Researcher: The target is a bacterial DUF6922 domain-containing protein: MEFNKNLFWDVQVETLDLEKHARFIIERVVSRGNRQDWQLLKRVYGKERIRDEAVRIRSLDKKTVSFLSVYLGLEKAEFRCCS

The starting binder is a nanobody, numbered sequentially along its chain: EVQLVESGGGLVQPGGSLRLSCAASGRTSSIADMAWFRQAPGQEREFVAGIILDEDLSLYADSVRGRFTNSRDNSKNTLYLQMNSLRAEDTAVYYCAAAVGEYGSSIRRESVFDYWGQGTLVTVSS

Co-folded model of the target and the binder:
């Protein structure tokens, strides 16, 4: 499966691992990805893994937190970025 | 209560190499991210390279990608920056920075860092 490589301009993409770097990949897609990247993220990780990683991301913009809050059914205070 | 000490700066000819070291001491178990920034005279301090420690994932500025490489020695709490193919525009004071937060790609921004070293001067001149 392949995410848009433009999301990872500042890393060596060949070193990215879907399991090891899940939080980094999730952060990049929810912050900078398009709709197709988001749909792929849901297929790759699933809602539960996205929730578990997203609540630990310290730096998310307000728009992204609002989107994830609705998608995951969580209050904004449950996100580390916002507590 | 984290101290960072840079070393390895100096004078080098264009095309040459240097390796910078950043030794961390104190409450180093609290450090989640580290990075190198640099500041040339009259310029804003800019991101060079960073590492998300628990993911062992390095990020690089466009201007240095392919020439500079992060590495680290966990047993010594030391971050290294190998600088190859140096150019005159690489002349700057290089700073090591550390953050206790897990900031991911935001480590490109200097504002997320809690601790800073004093800097080490790199001069690239013929």
């Amino acid at each position: 499966m392949e995410f848009n490589k433009n999301l990872f301009w500042d890393v060596q993409v060949e070193t990215l691992d879907l399991e090891k770097h899940a939080r980094f990949i999730i952060e990049r897609v929810v912050s900078r990805g398009n709709r197709q990247d988001w749909q792929l993220l849901k297929r790759v990780y699933g809602k539960e893994r996205i929730r578990d990683e997203a609540v630990r991301i310290r730096s998310l913009d307000k728009k992204t937190v609002s989107f994830l809050s609705v998608y995951l059914g969580l209050e904004k205070a449950e996100f580390r970025c916002c507590s | 209560e984290v101290q960072l000490v840079e070393s390895g700066g100096g004078l080098v000819q264009p095309g040459g190499s240097l390796r910078l070291s950043c030794a961390a001491s104190g409450r180093t178990s609290s450090i989640a991210d580290m990075a190198w920034f640099r500041q040339a005279p009259g310029q804003e301090r800019e991101f060079v390279a960073g590492i998300i420690l628990d993911e062992d994932l390095s990020l690089y500025a466009d201007s240095v990608r392919g020439r500079f490489t992060n590495s680290r020695d966990n047993s010594k709490n030391t971050l290294y920056l190998q600088m190859n193919s140096l150019r005159a525009e690489d002349t700057a004071v290089y700073y090591c920075a550390a953050a206790v937060g897990e900031y991911g790609s935001s480590i490109r921004r200097e504002s997320v860092f809690d601790y800073w070293g004093q800097g080490t001067l790199v001069t690239v001149s013929s």

Modeller: All the structures and outcomes here come from computation, with no experimental measurement behind them.

Researcher: What does D54S/L57D do? In the binder's CDR2, D54 forms a salt bridge with target R23, and L57 packs against target V11, L16, H21 and F24.

Modeller: Predicted binding is much weaker, and the variant has no reliable pose. It removes a charge pair and puts a carboxylate on a largely hydrophobic patch, and either could be responsible.

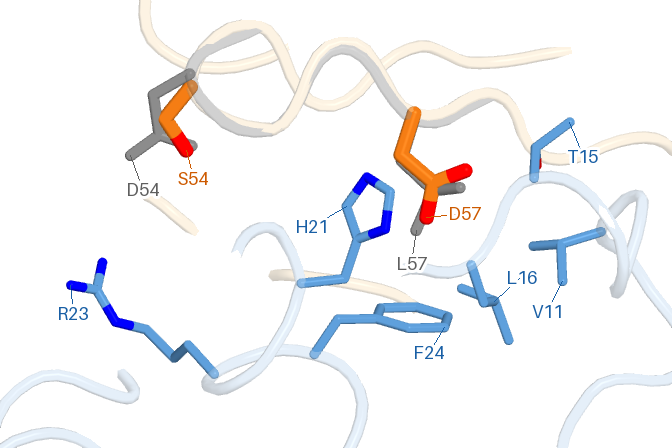
D54S/L57D laid onto the earlier pose near target V11, L16, H21, R23 and F24, with old side chains gray, new ones orange and target residues blue. These views use one predicted model apiece and draw its polar contacts as dashes; some don't hold up in repeat predictions, and the text doesn't count them.

Researcher: And E55Q/S106G? E55 in CDR2 rests against target H21 and hydrogen-bonds to it through the backbone. S106 in CDR3 hydrogen-bonds to target S59.

Modeller: The modelled interaction gets stronger, making this the running best. Q55 keeps the H21 contacts and adds a hydrogen bond to the target's F24 backbone, while G106 only grazes S59. Binder D56 gains a salt bridge to target K20, and Y103 a backbone hydrogen bond to S59, though E102 stops packing on target R80. Glutamine's amide can donate a hydrogen bond where glutamate cannot, which may help, but the mutations aren't separated.

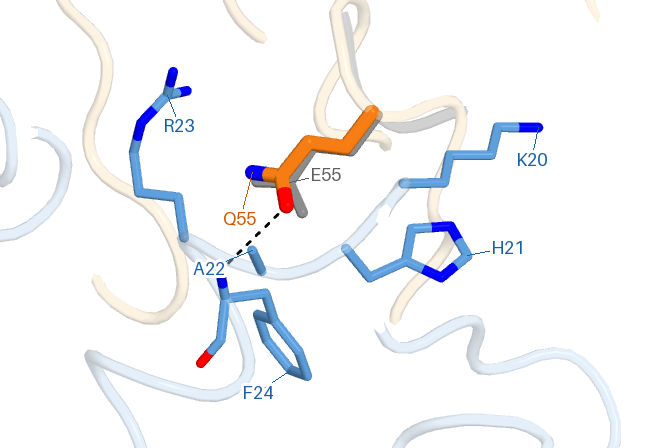
E55Q beside target K20, H21, R23 and F24.

Researcher: On that background, what about L57V/R109K? L57 covers target V11, L16, H21 and F24, and R109 in CDR3 now just brushes target S59.

Modeller: Predicted binding is reduced. V57 reaches only H21 and F24, and K109 has no lasting contact. Binder Q55, L59 and Y103 also lose packing, although E102 gains some on target R58. Valine is probably too short for the patch, but R109K may contribute.

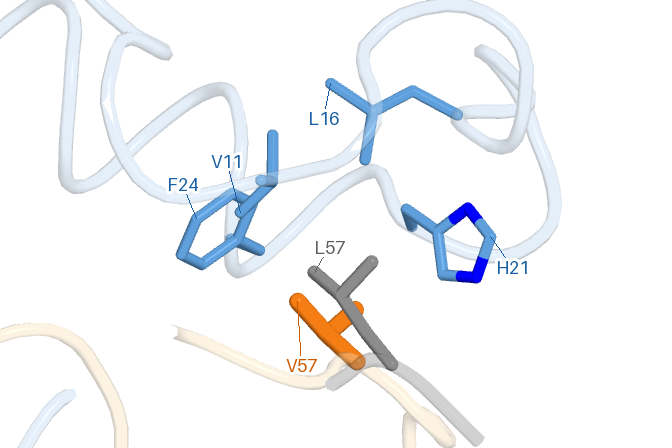
L57V with target V11, L16, H21 and F24.

Researcher: How does L57Q/Y103L fare? It changes the same leucine, plus CDR3's Y103, which packs on and hydrogen-bonds to target R58 and has that backbone bond to S59.

Modeller: The modelled interaction gets much weaker. Q57 loses L16 but hydrogen-bonds to H21, and L103 keeps its packing and backbone bond but loses the hydrogen bond to R58. New contacts from binder Q55 and E102 to target R23 don't compensate. A polar amide on the hydrophobic patch and the missing tyrosine are both plausible costs.

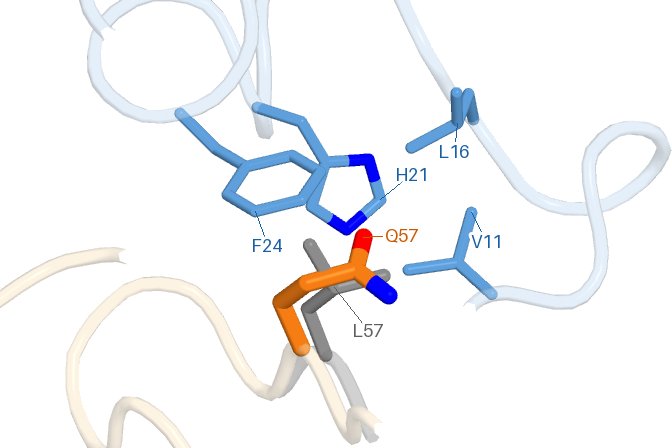
L57Q against target V11, L16, H21 and F24.

Researcher: What about E102D/F113Y, both in CDR3? In the running best, E102 forms salt bridges with target R23, R56 and R80 and a backbone hydrogen bond with R58. F113 has no consistent target contact.

Modeller: Predicted binding is improved, and both mutations carry forward. D102 keeps the bridges to R23 and R80, binder G101 now makes a backbone bond to R58, and Y113 stays off the target. The shorter acid may seat the loop better, or Y113 may act indirectly. The contacts don't settle it.

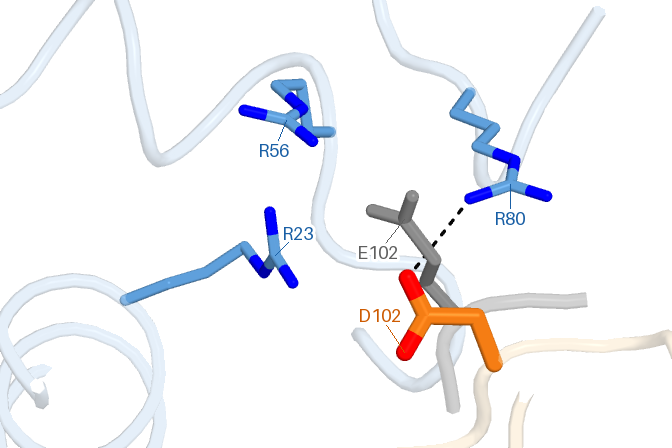
E102D among target R23, R56 and R80.

Researcher: What happens with L59K/G101V? Binder L59 in CDR2 lies against target D10, V11 and F24, and G101 has that backbone bond to R58.

Modeller: Predicted binding is greatly reduced, with no dependable pose. Lysine may be a poor substitute against V11 and F24, and branched valine could constrain CDR3. This pair alone can't distinguish the two.

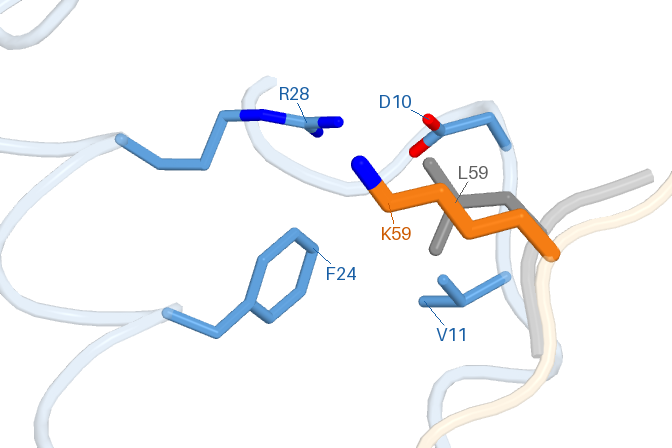
L59K near target D10, V11, F24 and R28.

Researcher: And L57Q/S105Y? L57 sits on its usual patch. S105 in CDR3 hydrogen-bonds to target E27 and R28, and its backbone also bonds to E27.

Modeller: The modelled interaction is far weaker, and the binder's placement becomes uncertain. Tyrosine may be too large for the serine's polar site, but L57Q has already appeared in a much weaker variant, so I can't blame S105Y alone.

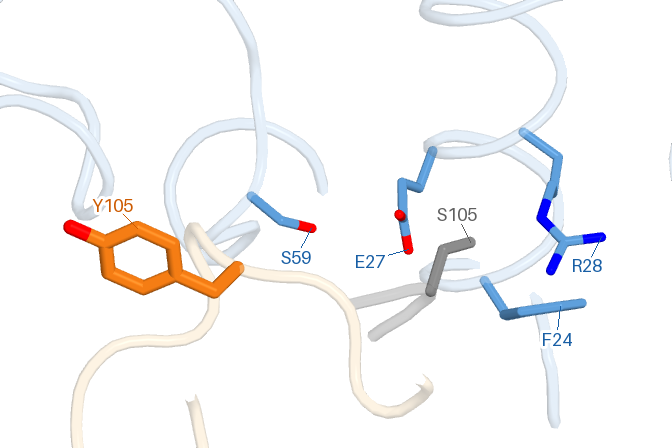
S105Y laid onto the earlier pose near target F24, E27, R28 and S59.

Researcher: What does R108P do by itself? That CDR3 arginine forms a salt bridge with target D10.

Modeller: It leaves predicted binding much weaker, with no trustworthy pose. Proline removes the positive charge, lacks a backbone NH and restricts the loop's shape. The cost could lie in the lost bridge, a distorted loop or both.

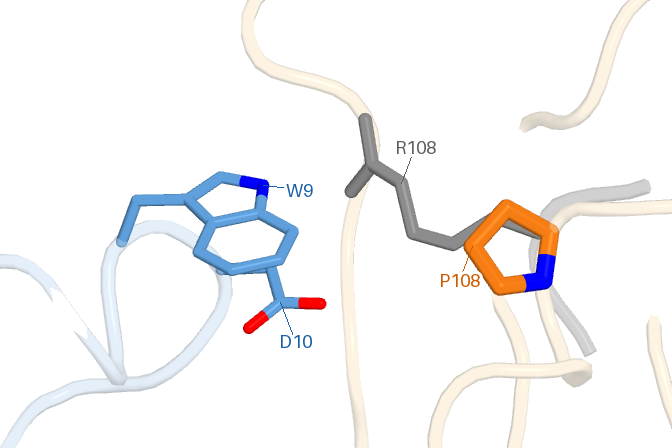
R108P beside target W9 and D10.

Researcher: How about D54I/D56G? Binder D54 pairs with target R23 and R56, and binder D56 with target K20.

Modeller: The modelled interaction gets weaker. I54 makes no persistent contact, and G56 merely skims K20 and H21. Binder Y103 regains its hydrogen bond to target R58 while G101 loses its own. Removing acids that face a basic surface is the likely cause, though their shares are unknown.

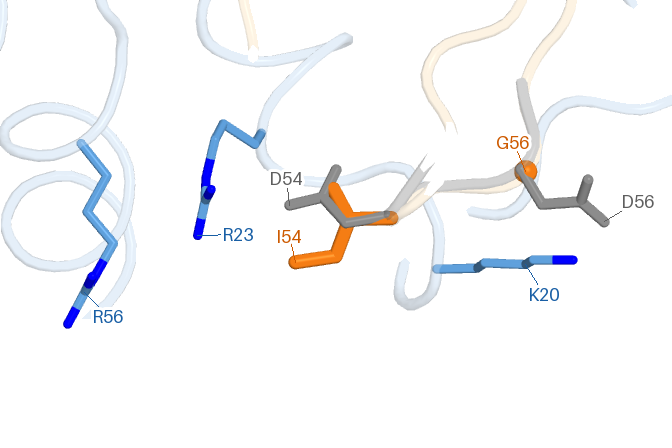
D54I/D56G with target K20, R23 and R56.

Researcher: And L59E alone, replacing the leucine that touches target D10, V11 and F24?

Modeller: Predicted binding is sharply reduced, and no convincing pose emerges. This isolates position 59. Glutamate probably gives up hydrophobic packing while bringing a negative charge close to D10.

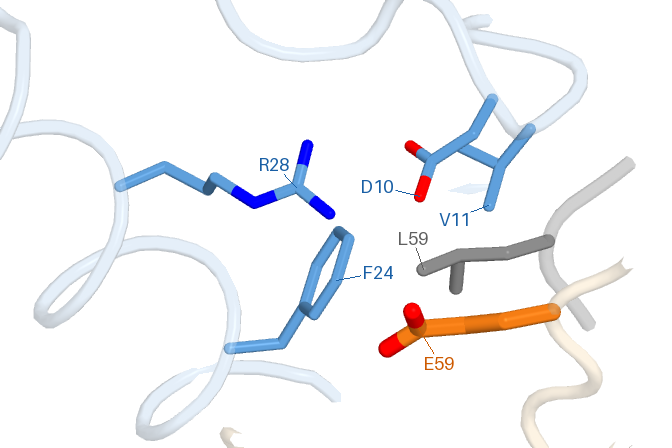
L59E near target D10, V11, F24 and R28.

Researcher: What about L57V/Y103H? L57 spans target V11, L16, H21 and F24, while Y103 lies along target R58 with its backbone bonded to S59.

Modeller: Here the modelled interaction gets much weaker. V57 again misses V11 and L16, whereas H103 keeps the tyrosine's contacts and also packs on S59. Binder Q55 shifts its packing from target H21 to R23, and the backbone bond to R58 passes from G101 to D102. The loss is larger than with L57V/R109K, hinting that tyrosine matters at 103, although the backgrounds differ.

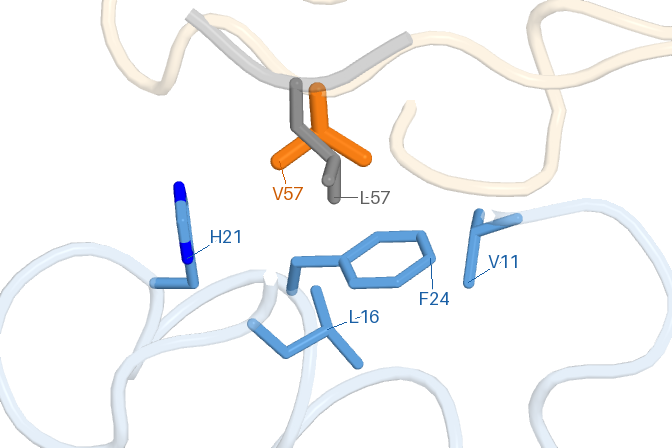
L57V facing target V11, L16, H21 and F24.

Researcher: What does G101K do? The glycine's contact is its backbone hydrogen bond to target R58.

Modeller: Predicted binding is stronger, so G101K joins the running best. K101 packs against R58 in place of that bond. Both are positively charged, so the gain probably comes from lysine's long hydrocarbon stem lying against the arginine, with its charged tip free to point away.

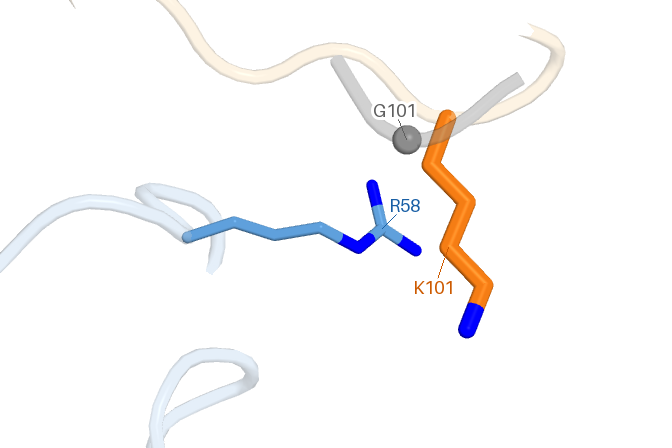
G101K next to target R58.

Researcher: From there, what about S105D? The serine hydrogen-bonds to target E27 and R28.

Modeller: Predicted binding is reduced. D105 keeps the backbone bond to E27 and forms salt bridges with target R28 and R32, but it also sits close to the target's acidic D10 and E27. Binder R108 ends up near R28 and R32 as well. Those like-charge encounters appear to outweigh the new bridges, whereas a neutral hydroxyl can serve both acid and base.

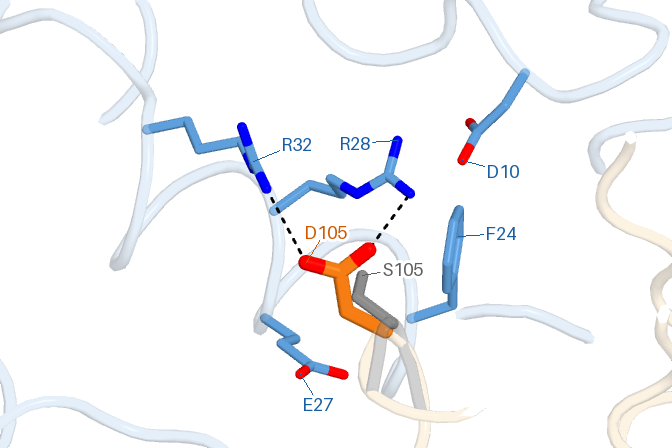
S105D among target D10, E27, R28 and R32.

Researcher: And L59F/R109G? L59 packs on target D10, V11 and F24, and R109 has only a glancing contact with target S59.

Modeller: The modelled interaction weakens greatly, leaving no reliable pose. Phenylalanine is hydrophobic too, so the site may need leucine's size and shape. However, glycine at 109 could also loosen CDR3.

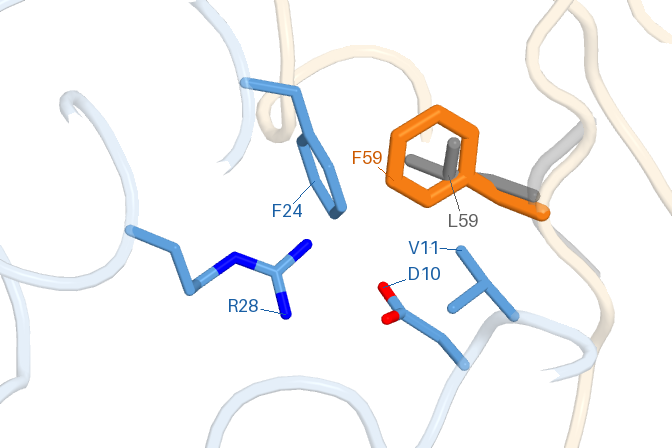
L59F near target D10, V11, F24 and R28.

Researcher: How does D54Q/D102W fare? In the running best, both aspartates form salt bridges with target R23.

Modeller: Predicted binding is much weaker. Q54 hardly reaches R23, while W102 packs on target R23, F24 and I57. Binder D56 loses its bridge to target K20, Q55 swaps its bond to the F24 backbone for one to K20's, and K101 meets R58 as a nearby like charge. The added packing seems a poor trade for the acids around R23.

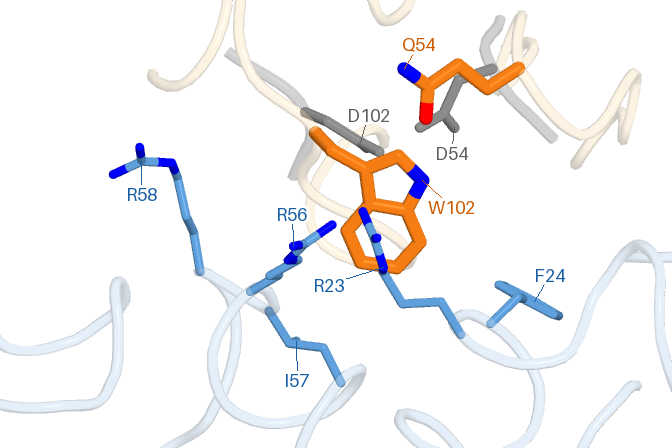
D54Q/D102W with target R23, F24, R56, I57 and R58.

Researcher: What about S105M, at the serine bonded to target E27 and R28?

Modeller: Predicted binding is heavily reduced, and the pose is no longer well defined. Methionine is longer and has no hydroxyl. Together with the aspartate and tyrosine variants, this suggests the site wants something small, polar and neutral.

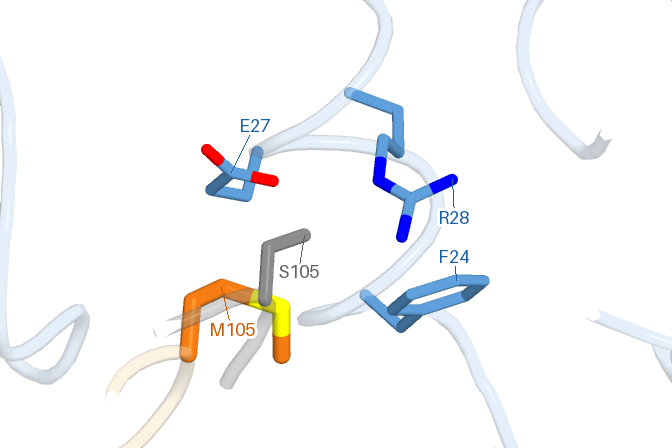
S105M beside target F24, E27 and R28.

Researcher: And L59K on its own, where the leucine meets target D10, V11 and F24?

Modeller: The modelled interaction gets far weaker, again without a credible pose. Neither charge is tolerated here, even with D10 nearby to attract lysine, so hydrophobic packing is probably what counts. L59K could also account for the earlier L59K/G101V result, leaving valine's effect unknown.

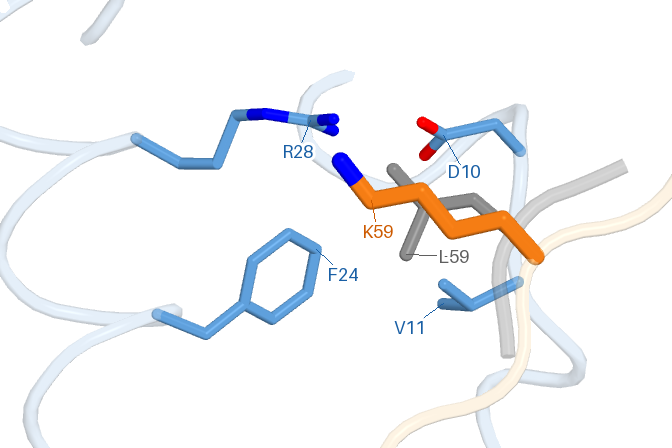
L59K with target D10, V11, F24 and R28.

Researcher: What does L57W/G104A do? L57 covers target V11, L16, H21 and F24, and G104 in CDR3 lightly touches target E27.

Modeller: Predicted binding is much weaker, and the binder can't be placed with confidence. Tryptophan may overfill the patch, or the loop may need glycine's flexibility at 104.

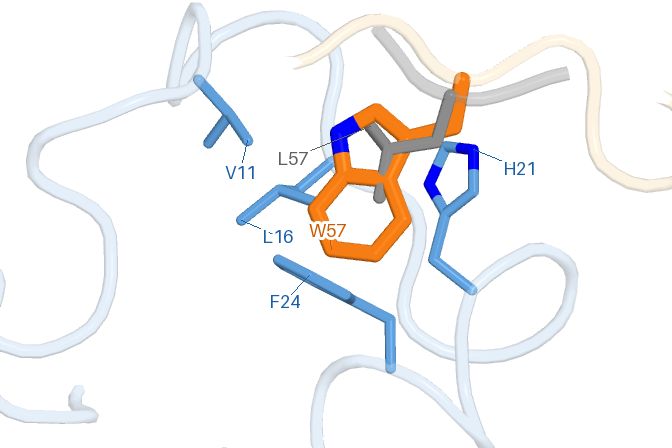
L57W laid onto the earlier pose near target V11, L16, H21 and F24.

Researcher: And D56W? That binder aspartate forms the salt bridge with target K20.

Modeller: The modelled interaction gets weaker. W56 makes only marginal contact with K20 and H21, so it appears to surrender a charge pair for little packing. That agrees with D54I/D56G, which also lost this bridge.

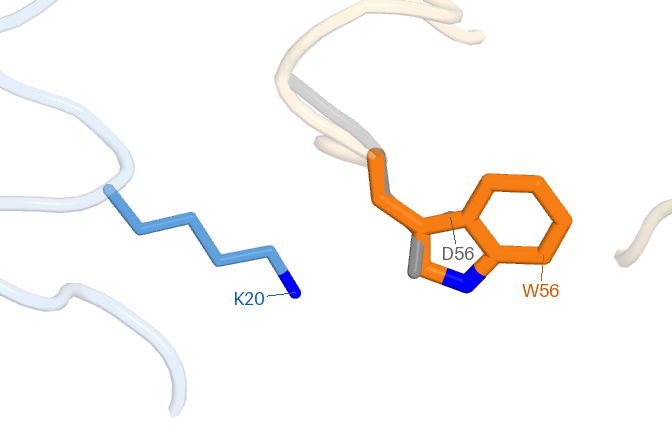
D56W beside target K20.

Researcher: Which design is best overall?

Modeller: The one carrying E55Q/G101K/E102D/S106G/F113Y. Its predicted binding is much stronger than the starting nanobody's, and its interface is modelled with confidence. Its sequence is: EVQLVESGGGLVQPGGSLRLSCAASGRTSSIADMAWFRQAPGQEREFVAGIILDQDLSLYADSVRGRFTNSRDNSKNTLYLQMNSLRAEDTAVYYCAAAVKDYGSGIRRESVYDYWGQGTLVTVSS

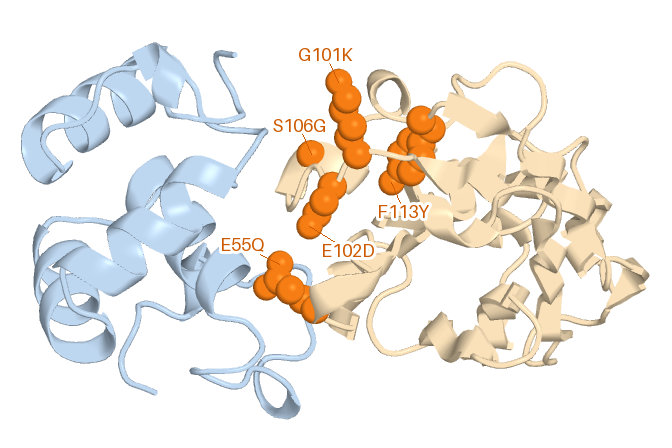
The whole final complex, with the target pale blue, the binder pale orange and side chains that differ from the start as orange spheres.

Researcher: So what does this target want from a binder?

Modeller: The predictions favor a hydrophobic center, with binder I52, L57 and L59 on target F24 and the leucines also covering V11. Charge at 59 is strongly disfavored. Every variant replacing L57 is predicted to bind more weakly, though each also carries another mutation.

Around that center, they favor acids at binder 54 and 102 facing target R23, an acid at 56 facing K20, and arginine at 108 facing D10. Binder Y60 and R65 add framework hydrogen bonds at target D10 and W9. The best design also has glutamine at 55 bonding to target H21 and the F24 backbone, and lysine at 101 and tyrosine at 103 lying against target R58. Position 105 does best with small, neutral serine between target E27 and R28.

The changes to avoid, on these predictions, are polar or resized replacements for the leucines, bulk or negative charge at 105, proline at 108, and trading salt bridges for large hydrophobic side chains.